The target is a phasin domain-containing protein from Nakamurella multipartita.

Target sequence: MGGDATTLDAQSTAWFETFCTGLQPLNALRNVDSQQGLADAMTQAGQAFQATAAQLATLPPPTFEGGSELSQTSQAAMQSFGQTFTEFGQRVLTIKDGDTAAQQQFQQDLQAAAAESPAAQIKLNPELTKAVQQIPACQTLGSS

Starting nanobody, numbered sequentially along the chain: EVQLVESGGGLVQAGGSLRLSCVASGITSFLFFMAWYRQPPGNERDWVATIFANYKFYADSVKGRFTVSRDNAKNTLYLQMNSLEPEDTATYYCWDVLFNIWGQGTLVTVSS

Predicted complex (target, then binder):
């Protein structure tokens, strides 16, 4: 428990609050139960990701080593997700119920588009991860 | 950082069943766009199943036998495998598609 060595300063904390808040729309996607609901949720998430990228661009980056690179990569990832979710949110409406071939193509195309995102380059070591998880906005991601 | 840990693999007789688990941890795990892949011995990874929101997609070779599901409260992805065949022998991996994160895999061996 190296809490003192991994305590985030106010600048870094504010950055992660914005980042984690920007991911919150993904929680809604786990529970949609209609094609229109999915399209709406994806479009809203895409708009939120674009807004978050813009917000992160106005913030000083995390102060730890690699924080500036993390901020730039996170902005690019949010922009990429924004474009992908908006595009595929519109495409999901074109898939007829029961059209297995179209559903398969949709997920394959979405997977390929997601693979182009730099999100895989976003890395936090275990100590930073523990510190970030103490931030309330980050505690409710995925598991609340 | 997201970590994915698979479990539930093992040795099973043909016709049997197994349920694999993939537990996600970290600040970016949402489990809304996840996939299962498998790598048979000496072969490439093959797609098995995908869950995207509430949509589920399956490879033809496993349709009707495998079911993917998600328990959001436990932050866990499942793969229920029924009517197992020797050709299902492989290391099974879960994959977070958005963040391009793979688990370490869990071995399933189906004996004839």
């Amino acid at each position: 428990m190296g809490g003192d060595a991994t305590t985030l300063d106010a600048q870094s904390t504010a950055w992660f609050e914005t980042f984690c808040t920007g991911l919150q729309p993904l929680n809604a996607l786990r529970n949609v139960d209609s094609q229109q609901g999915l399209a709406d949720a994806m479009t809203q998430a895409g708009q939120a990701f674009q807004a978050t990228a813009a917000q992160l661009a106005t913030l000083p980056p995390p102060t730890f080593e690699g924080g500036s690179e993390l901020s730039q990569t996170s902005q690019a990832a949010m922009q990429s997700f924004g474009q992908t979710f908006t595009e595929f949110g519109q495409r999901v409406l074109t898939i007829k119920d029961g059209d297995t071939a179209a559903q398969q193509q949709f997920q394959q195309d979405l997977q390929a588009a997601a693979a182009e995102s730099p999100a895989a380059q976003i890395k936090l070591n275990p100590e930073l991860t523990k510190a970030v998880q103490q931030i309330p906005a980050c505690q409710t991601l995925g598991s609340s | 950082e997201v970590q994915l840990v698979e479990s539930g693999g093992g040795l099973v007789q043909a016709g049997g069943s197994l349920r694999l688990s993939c537990v996600a941890s970290g600040i970016t795990s949402f489990l809304f766009f996840m996939a299962w892949y498998r790598q048979p011995p000496g072969n490439e990874r093959d797609w098995v199943a995908t869950i995207f929101a509430n949509y589920k997609f399956y490879a033809d070779s496993v349709k009707g036998r495998f079911t993917v599901s998600r328990d959001n409260a436990k932050n866990t992805l499942y793969l229920q495998m029924n009517s197992l065949e020797p050709e299902d022998t492989a290391t099974y991996y879960c994959w977070d598609v958005l963040f391009n994160i793979w688990g370490q895999g869990t071995l399933v061996t189906v004996s004839s």

All structures and binding effects described here come from computation rather than measurement.

## Round 1: F33L and F57Y

In the binder, Phe33 of CDR1 packed against target Leu110 and Gln111, and Phe57 of CDR2 against target Gln103 and Gln107. Substituting leucine and tyrosine, respectively, was predicted to be deleterious, so the starting design remained the running best. Tyr57 kept both partners, but Leu33 reached only Leu110. Elsewhere, binder Glu1 lost its backbone hydrogen bond to target Thr129, and binder Phe99 left target Phe81. The smaller leucine may have filled its site less well.

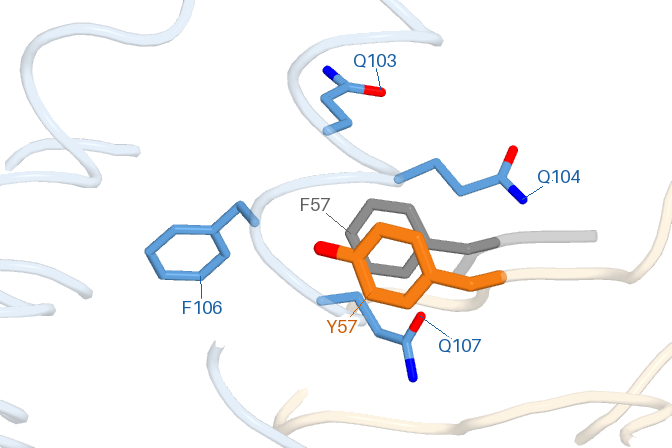
F57Y with target Gln103, Gln104, Phe106 and Gln107, showing the old side chain in gray, the new one in orange and the target's residues in blue. Each close-up shows one of several predicted models, with close polar atoms joined by dashes; the text counts only contacts that most of the models share.

## Round 2: F30Y, N54E and F57L

Binder Phe30, in CDR1, lay against target Leu23, Leu26, Asn27, Leu141 and Gly142. In CDR2, Asn54 hydrogen-bonded to the backbone of target Val32, and Phe57 met Gln103 and Gln107. The variant was predicted to bind much more weakly. It could not be placed reliably, which left no contacts to interpret, although a glutamate near target Asp33 might have been repelled.

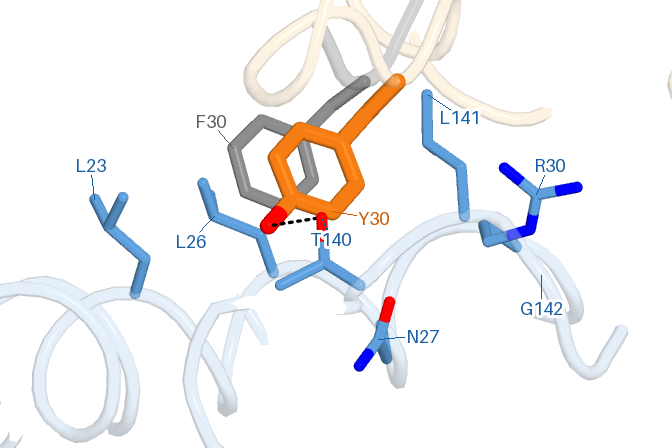
F30Y with target Leu23, Leu26, Asn27, Arg30, Leu141 and Gly142.

## Round 3: F30M and F33V

These substitutions removed two CDR1 rings, Phe30 beside target Leu23, Leu26 and Leu141, and Phe33 beside target Leu110 and Gln111. Together they were predicted to be strongly deleterious, and no dependable complex emerged. Valine is shorter still than the leucine of round 1, so position 33 may again have been underfilled.

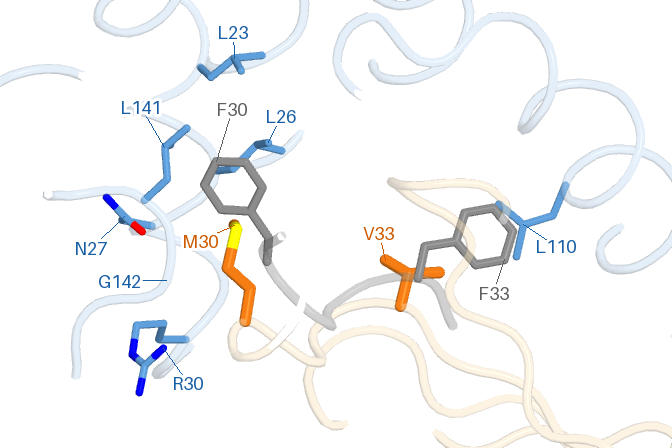
F30M and F33V with target Leu23, Leu26, Asn27, Leu110 and Leu141.

## Round 4: N54K and F57Y

Both sites were in CDR2, where Asn54 bonded to the backbone of target Val32 and Phe57 rested on target Gln103 and Gln107. The pair was predicted to be neutral and was not retained. Lys54 traded the hydrogen bond for packing against target Asp33, plausibly an even exchange, while Tyr57 preserved the ring's contacts. That tolerance of tyrosine pointed to F33L as the likelier problem in round 1.

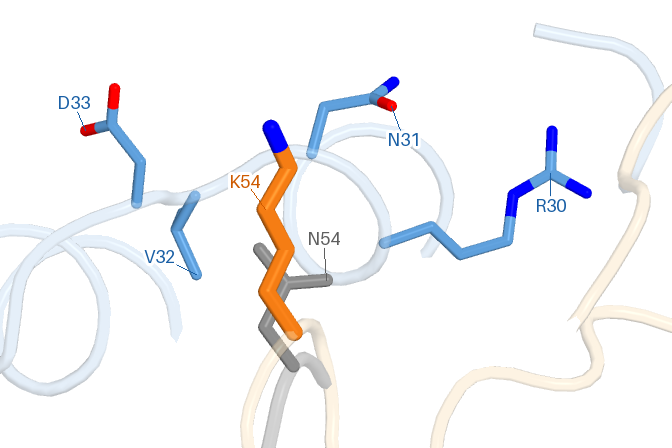
N54K with target Arg30, Asn31, Val32 and Asp33.

## Round 5: S29N, Y55N and F57N

Ser29 in CDR1 only grazed target Leu141 and Gly142, whereas in CDR2 Tyr55 packed against target Leu38 and Phe57 against Gln103 and Gln107. With asparagine at all three, predicted binding was far weaker and the binder's placement uncertain. Exchanging two rings for short polar groups probably removed too much of CDR2's packing surface.

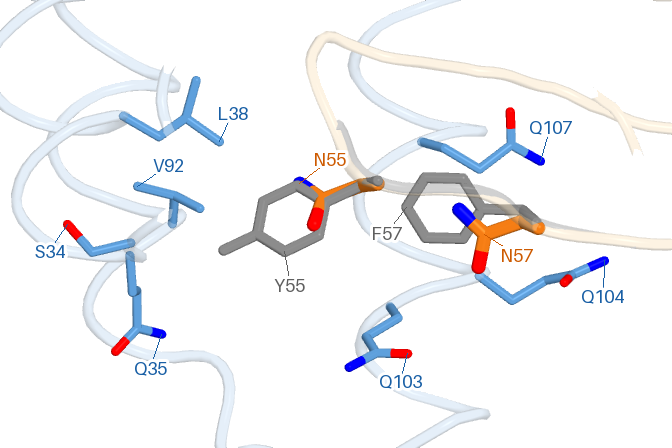
F57N and Y55N, laid onto the earlier design's pose, with target Ser34, Gln35, Leu38, Gln103 and Gln107.

## Round 6: A53V, Y55V and L98M

In CDR2, Ala53 lightly touched target Leu29, Val32 and Leu38, and Tyr55 leaned on Leu38. Leu98 in CDR3 sat against target Leu26, Phe81 and Phe85. The combination was predicted to be highly deleterious. Without a trustworthy model the cause stayed open, but branched valine may have crowded position 53 or fallen short at 55.

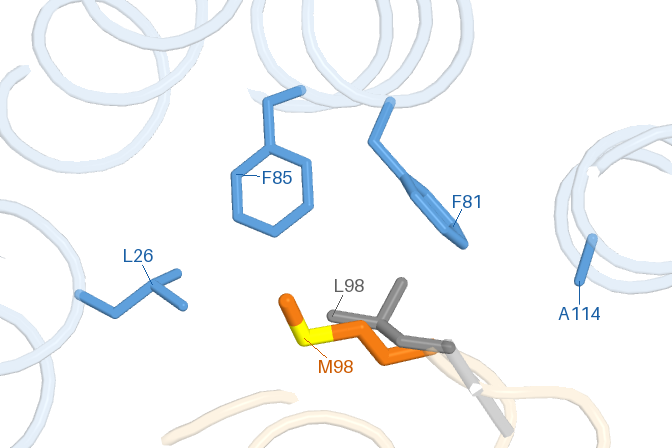
L98M with target Leu26, Phe81, Phe85 and Ala114.

## Round 7: G26Q, F33V and T50L

Gly26 in CDR1 brushed target Gln133, Phe33 covered target Leu110 and Gln111, and Thr50 in CDR2 hydrogen-bonded to target Gln107. This variant was predicted to bind far more weakly, with no settled orientation on the target. A leucine side chain cannot replace threonine's hydrogen bond, and that loss may have compounded the removal of the Phe33 ring.

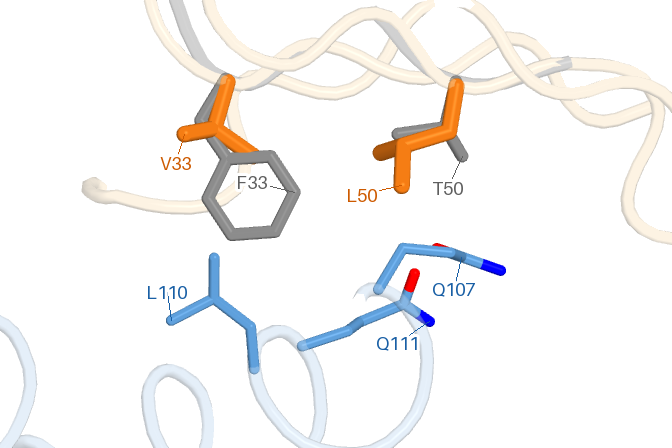
T50L and F33V, laid onto the earlier design's pose, with target Gln107, Leu110 and Gln111.

## Round 8: F32L, F33W and F99L

Three binder phenylalanines changed. In CDR1, Phe32 contacted target Leu26, Leu29 and Phe85, and Phe33 contacted Leu110 and Gln111; in CDR3, Phe99 met target Phe81 and Ala119. The predicted effect was severely deleterious, and the model was too uncertain to read. Tryptophan may have been too bulky at 33, though the two leucines could also have contributed.

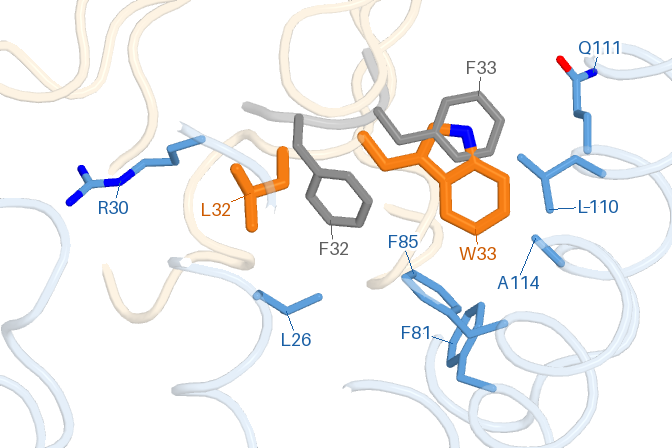
F33W and F32L with target Leu26, Phe81, Phe85, Leu110 and Gln111.

## Round 9: A53G, N54K and Y55L

Along CDR2, Ala53 skimmed target Leu29, Val32 and Leu38, Asn54 bonded to the Val32 backbone, and Tyr55 packed against Leu38. The set was predicted to be beneficial, and all three substitutions entered the running best.

Gly53 made only light contact. Lys54 packed against target Asn31 and Asp33 and formed a main-chain hydrogen bond with Val32, while Leu55 spanned Val32, Asp33, Ser34 and Leu38. Binder Phe33 shifted from target Gln111 to Phe85, and binder Phe30 and Phe32 let go of target Leu23 and Phe85, respectively. Glycine's flexibility and leucine's compact shape may together have let CDR2 settle along the target loop.

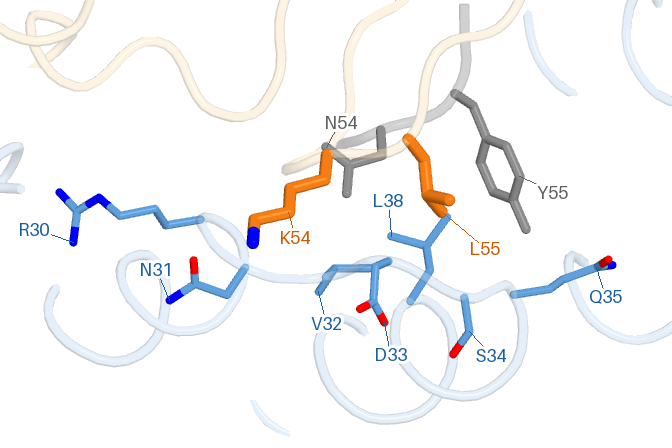
Y55L and N54K with target Asn31, Val32, Asp33, Ser34 and Leu38.

## Round 10: F30Q and N100M

In the new running best, Phe30 packed against target Leu26, Leu141 and Gly142, and Asn100 of CDR3 against target Ala114 and Ala115. The double substitution was predicted to weaken binding greatly. Gln30 only grazed Leu141 and Gly142, and Met100 reached target Phe81, Ala114 and Ser117. Binder Lys54 also lost target Asn31, and binder Val97 lost Leu110. Methionine's new packing apparently failed to offset these losses.

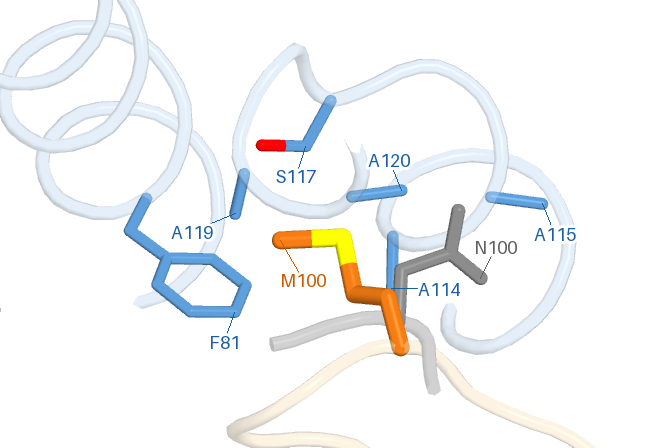
N100M with target Phe81, Ala114, Ala115 and Ser117.

## Round 11: F30Q, L55A and F57K

Binder Phe30 touched target Leu26, Leu141 and Gly142, Leu55 lay along target Val32 to Ser34 and Leu38, and Phe57 met Gln103. Much weaker binding was predicted. Gln30 packed against target Leu26 and Arg30, but Ala55 held no stable contact and Lys57 hardly reached Gln103 or Gln107. The binder shifted, pulling its Phe33 off target Phe85, probably because CDR2 had lost much of its support.

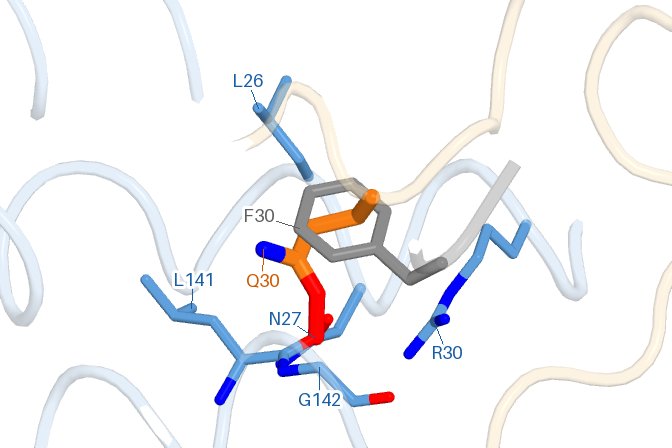
F30Q with target Leu26, Asn27, Arg30, Leu141 and Gly142.

## Round 12: F30N, F57Y and L98I

Again Phe30 began against target Leu26, Leu141 and Gly142, and Phe57 against Gln103, while Leu98 packed on target Leu26 and Phe85. This variant was predicted to bind more tightly and became the running best.

Tyr57 and Ile98 kept their predecessors' partners, Asn30 had no persistent contact, and binder Phe33 gained target Leu38. A ring at 30 was therefore dispensable in this setting. Isoleucine might have fitted the hydrophobic patch better, but the contacts did not clearly explain the gain.

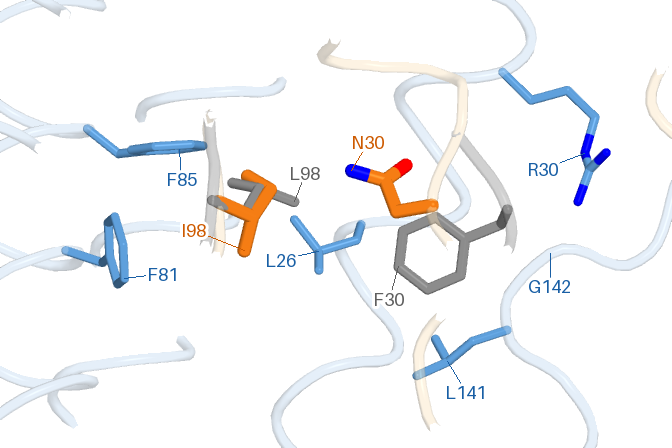
L98I and F30N with target Leu26, Arg30, Phe81, Phe85, Leu141 and Gly142.

## Round 13: G26A, T50Y and V97K

Binder Gly26 just reached target Gln133, Thr50 both packed against and hydrogen-bonded to target Gln107, and Val97 in CDR3 touched target Leu110. These substitutions were predicted to be strongly deleterious.

Ala26 made no lasting contact, and Tyr50 kept the packing without the hydrogen bond. Lys97 bonded to Gln107 instead and packed against Gln111. The binder moved, and its Phe33 exchanged target Leu29, Leu38 and Met42 for Gln107 and Leu110. The larger side chains at 50 and 97 may have levered the ring out of its hydrophobic site.

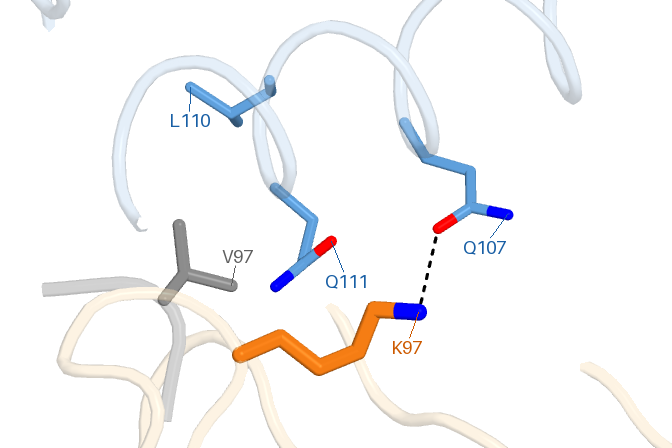
V97K with target Gln107, Leu110 and Gln111.

## Round 14: S29A, F32P and K54N

In the binder, Ser29 brushed target Gly142, Phe32 packed against target Leu29 and Arg30, and Lys54 lay against Asn31 and Asp33 while bonding to the Val32 backbone. The predicted effect was neutral, and the running best stood.

Ala29 picked up target Leu141, and Pro32 kept both of the ring's partners. Asn54 retained Asp33 and the main-chain bond, which needs no particular side chain. Neither the ring at 32 nor the charge at 54 appeared essential.

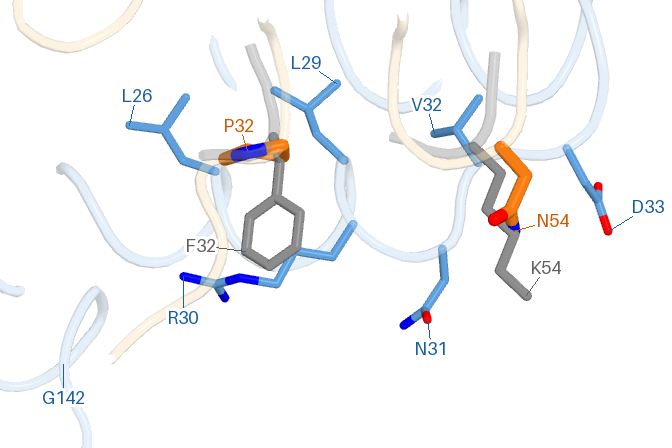
K54N and F32P with target Leu29, Arg30, Asn31, Val32 and Asp33.

## Round 15: T28F and F32S

Within CDR1, Thr28 touched target Leu141, and Phe32 touched target Leu29 and Arg30. The pair was predicted to be beneficial and was carried into the running best.

Phe28 reached a hydrophobic cluster of target Phe19, Leu23, Leu124 and Leu141, while Ser32 kept the old contacts. Binder Glu1 and Arg70 gained hydrogen bonds to the backbones of target Leu124 and Arg30, respectively, although binder Leu55 lost Val32 and Asn100 lost Ala114. Burying the new ring was the most plausible gain, but it was not tested apart from F32S.

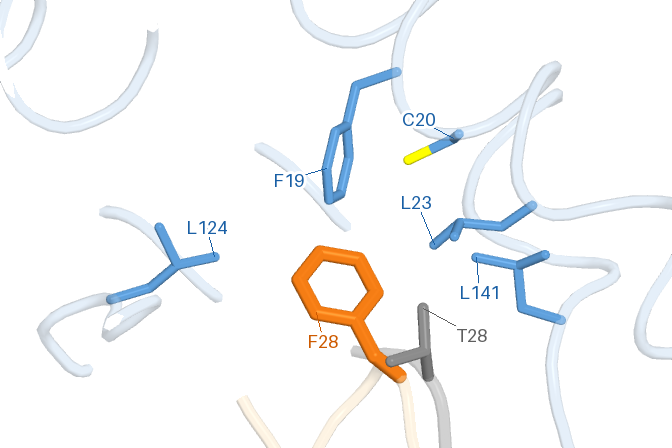
T28F with target Phe19, Cys20, Leu23, Leu124 and Leu141.

## Round 16: S29A, F52I and V97A

Binder Ser29 grazed target Gly142, Phe52 in CDR2 packed against target Leu38 and Leu110, and Val97 also met Leu110. Predicted binding was essentially unchanged, so these substitutions were left behind.

Ile52 packed against target Leu29 and Leu38, and the two alanines made only glancing contacts. Binder Phe33 moved from Leu38 to Leu110, suggesting that neighboring hydrophobic side chains could cover for one another.

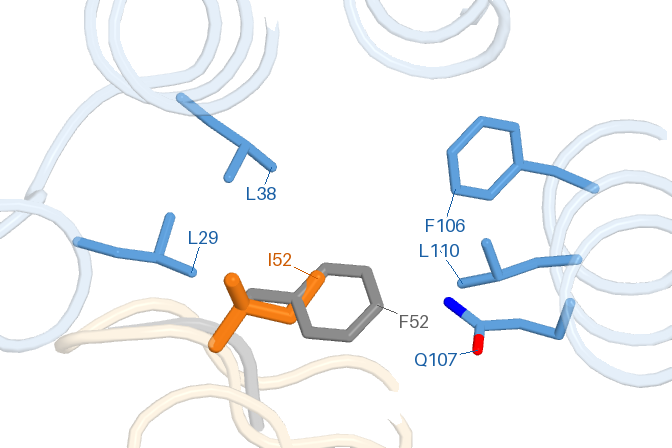
F52I with target Leu29, Leu38, Phe106, Gln107 and Leu110.

## The final design

The best design came from round 15 and carried T28F, F30N, F32S, A53G, N54K, Y55L, F57Y and L98I. It was predicted to bind far more tightly than the start, with a confidently modelled interface.

Final sequence: EVQLVESGGGLVQAGGSLRLSCVASGIFSNLSFMAWYRQPPGNERDWVATIFGKLKYYADSVKGRFTVSRDNAKNTLYLQMNSLEPEDTATYYCWDVIFNIWGQGTLVTVSS

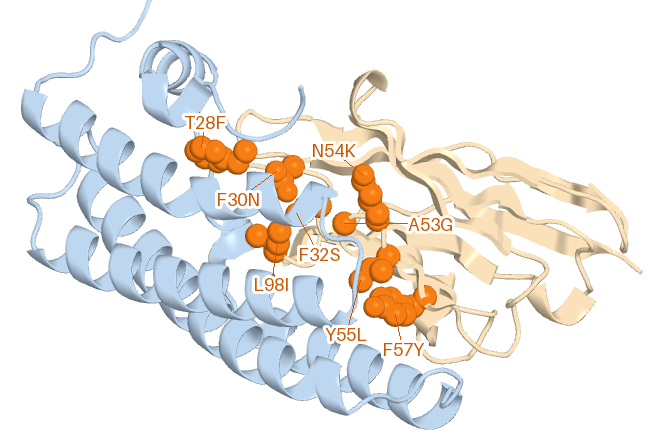
The whole final complex, with the target in pale blue, the binder in pale orange and side chains that differ from the start as orange spheres.

## What the target wants

The predictions favored hydrophobic side chains against the target's helices: binder Phe28 against Phe19, Leu23, Leu124 and Leu141; Phe33 against Leu29, Leu38, Met42 and Phe85; and Ile98 against Leu26, Phe81 and Phe85. Position 52 accepted phenylalanine or isoleucine beside target Leu38.

In CDR2, they favored Gly53, a main-chain bond from position 54 to target Val32, and Leu55 along target Asp33, Ser34 and Leu38. The target's glutamines suited Thr50, hydrogen-bonded to Gln107, and an aromatic ring at 57 against Gln103. Binder positions 30 and 32 could be small and polar, as asparagine and serine.

The predictions argued against replacing Phe33 or Thr50, removing the ring at 57, putting alanine, valine or asparagine at 55, and placing glutamine at 30 or lysine at 97. Each of these came with other substitutions, so they are patterns to avoid rather than isolated effects.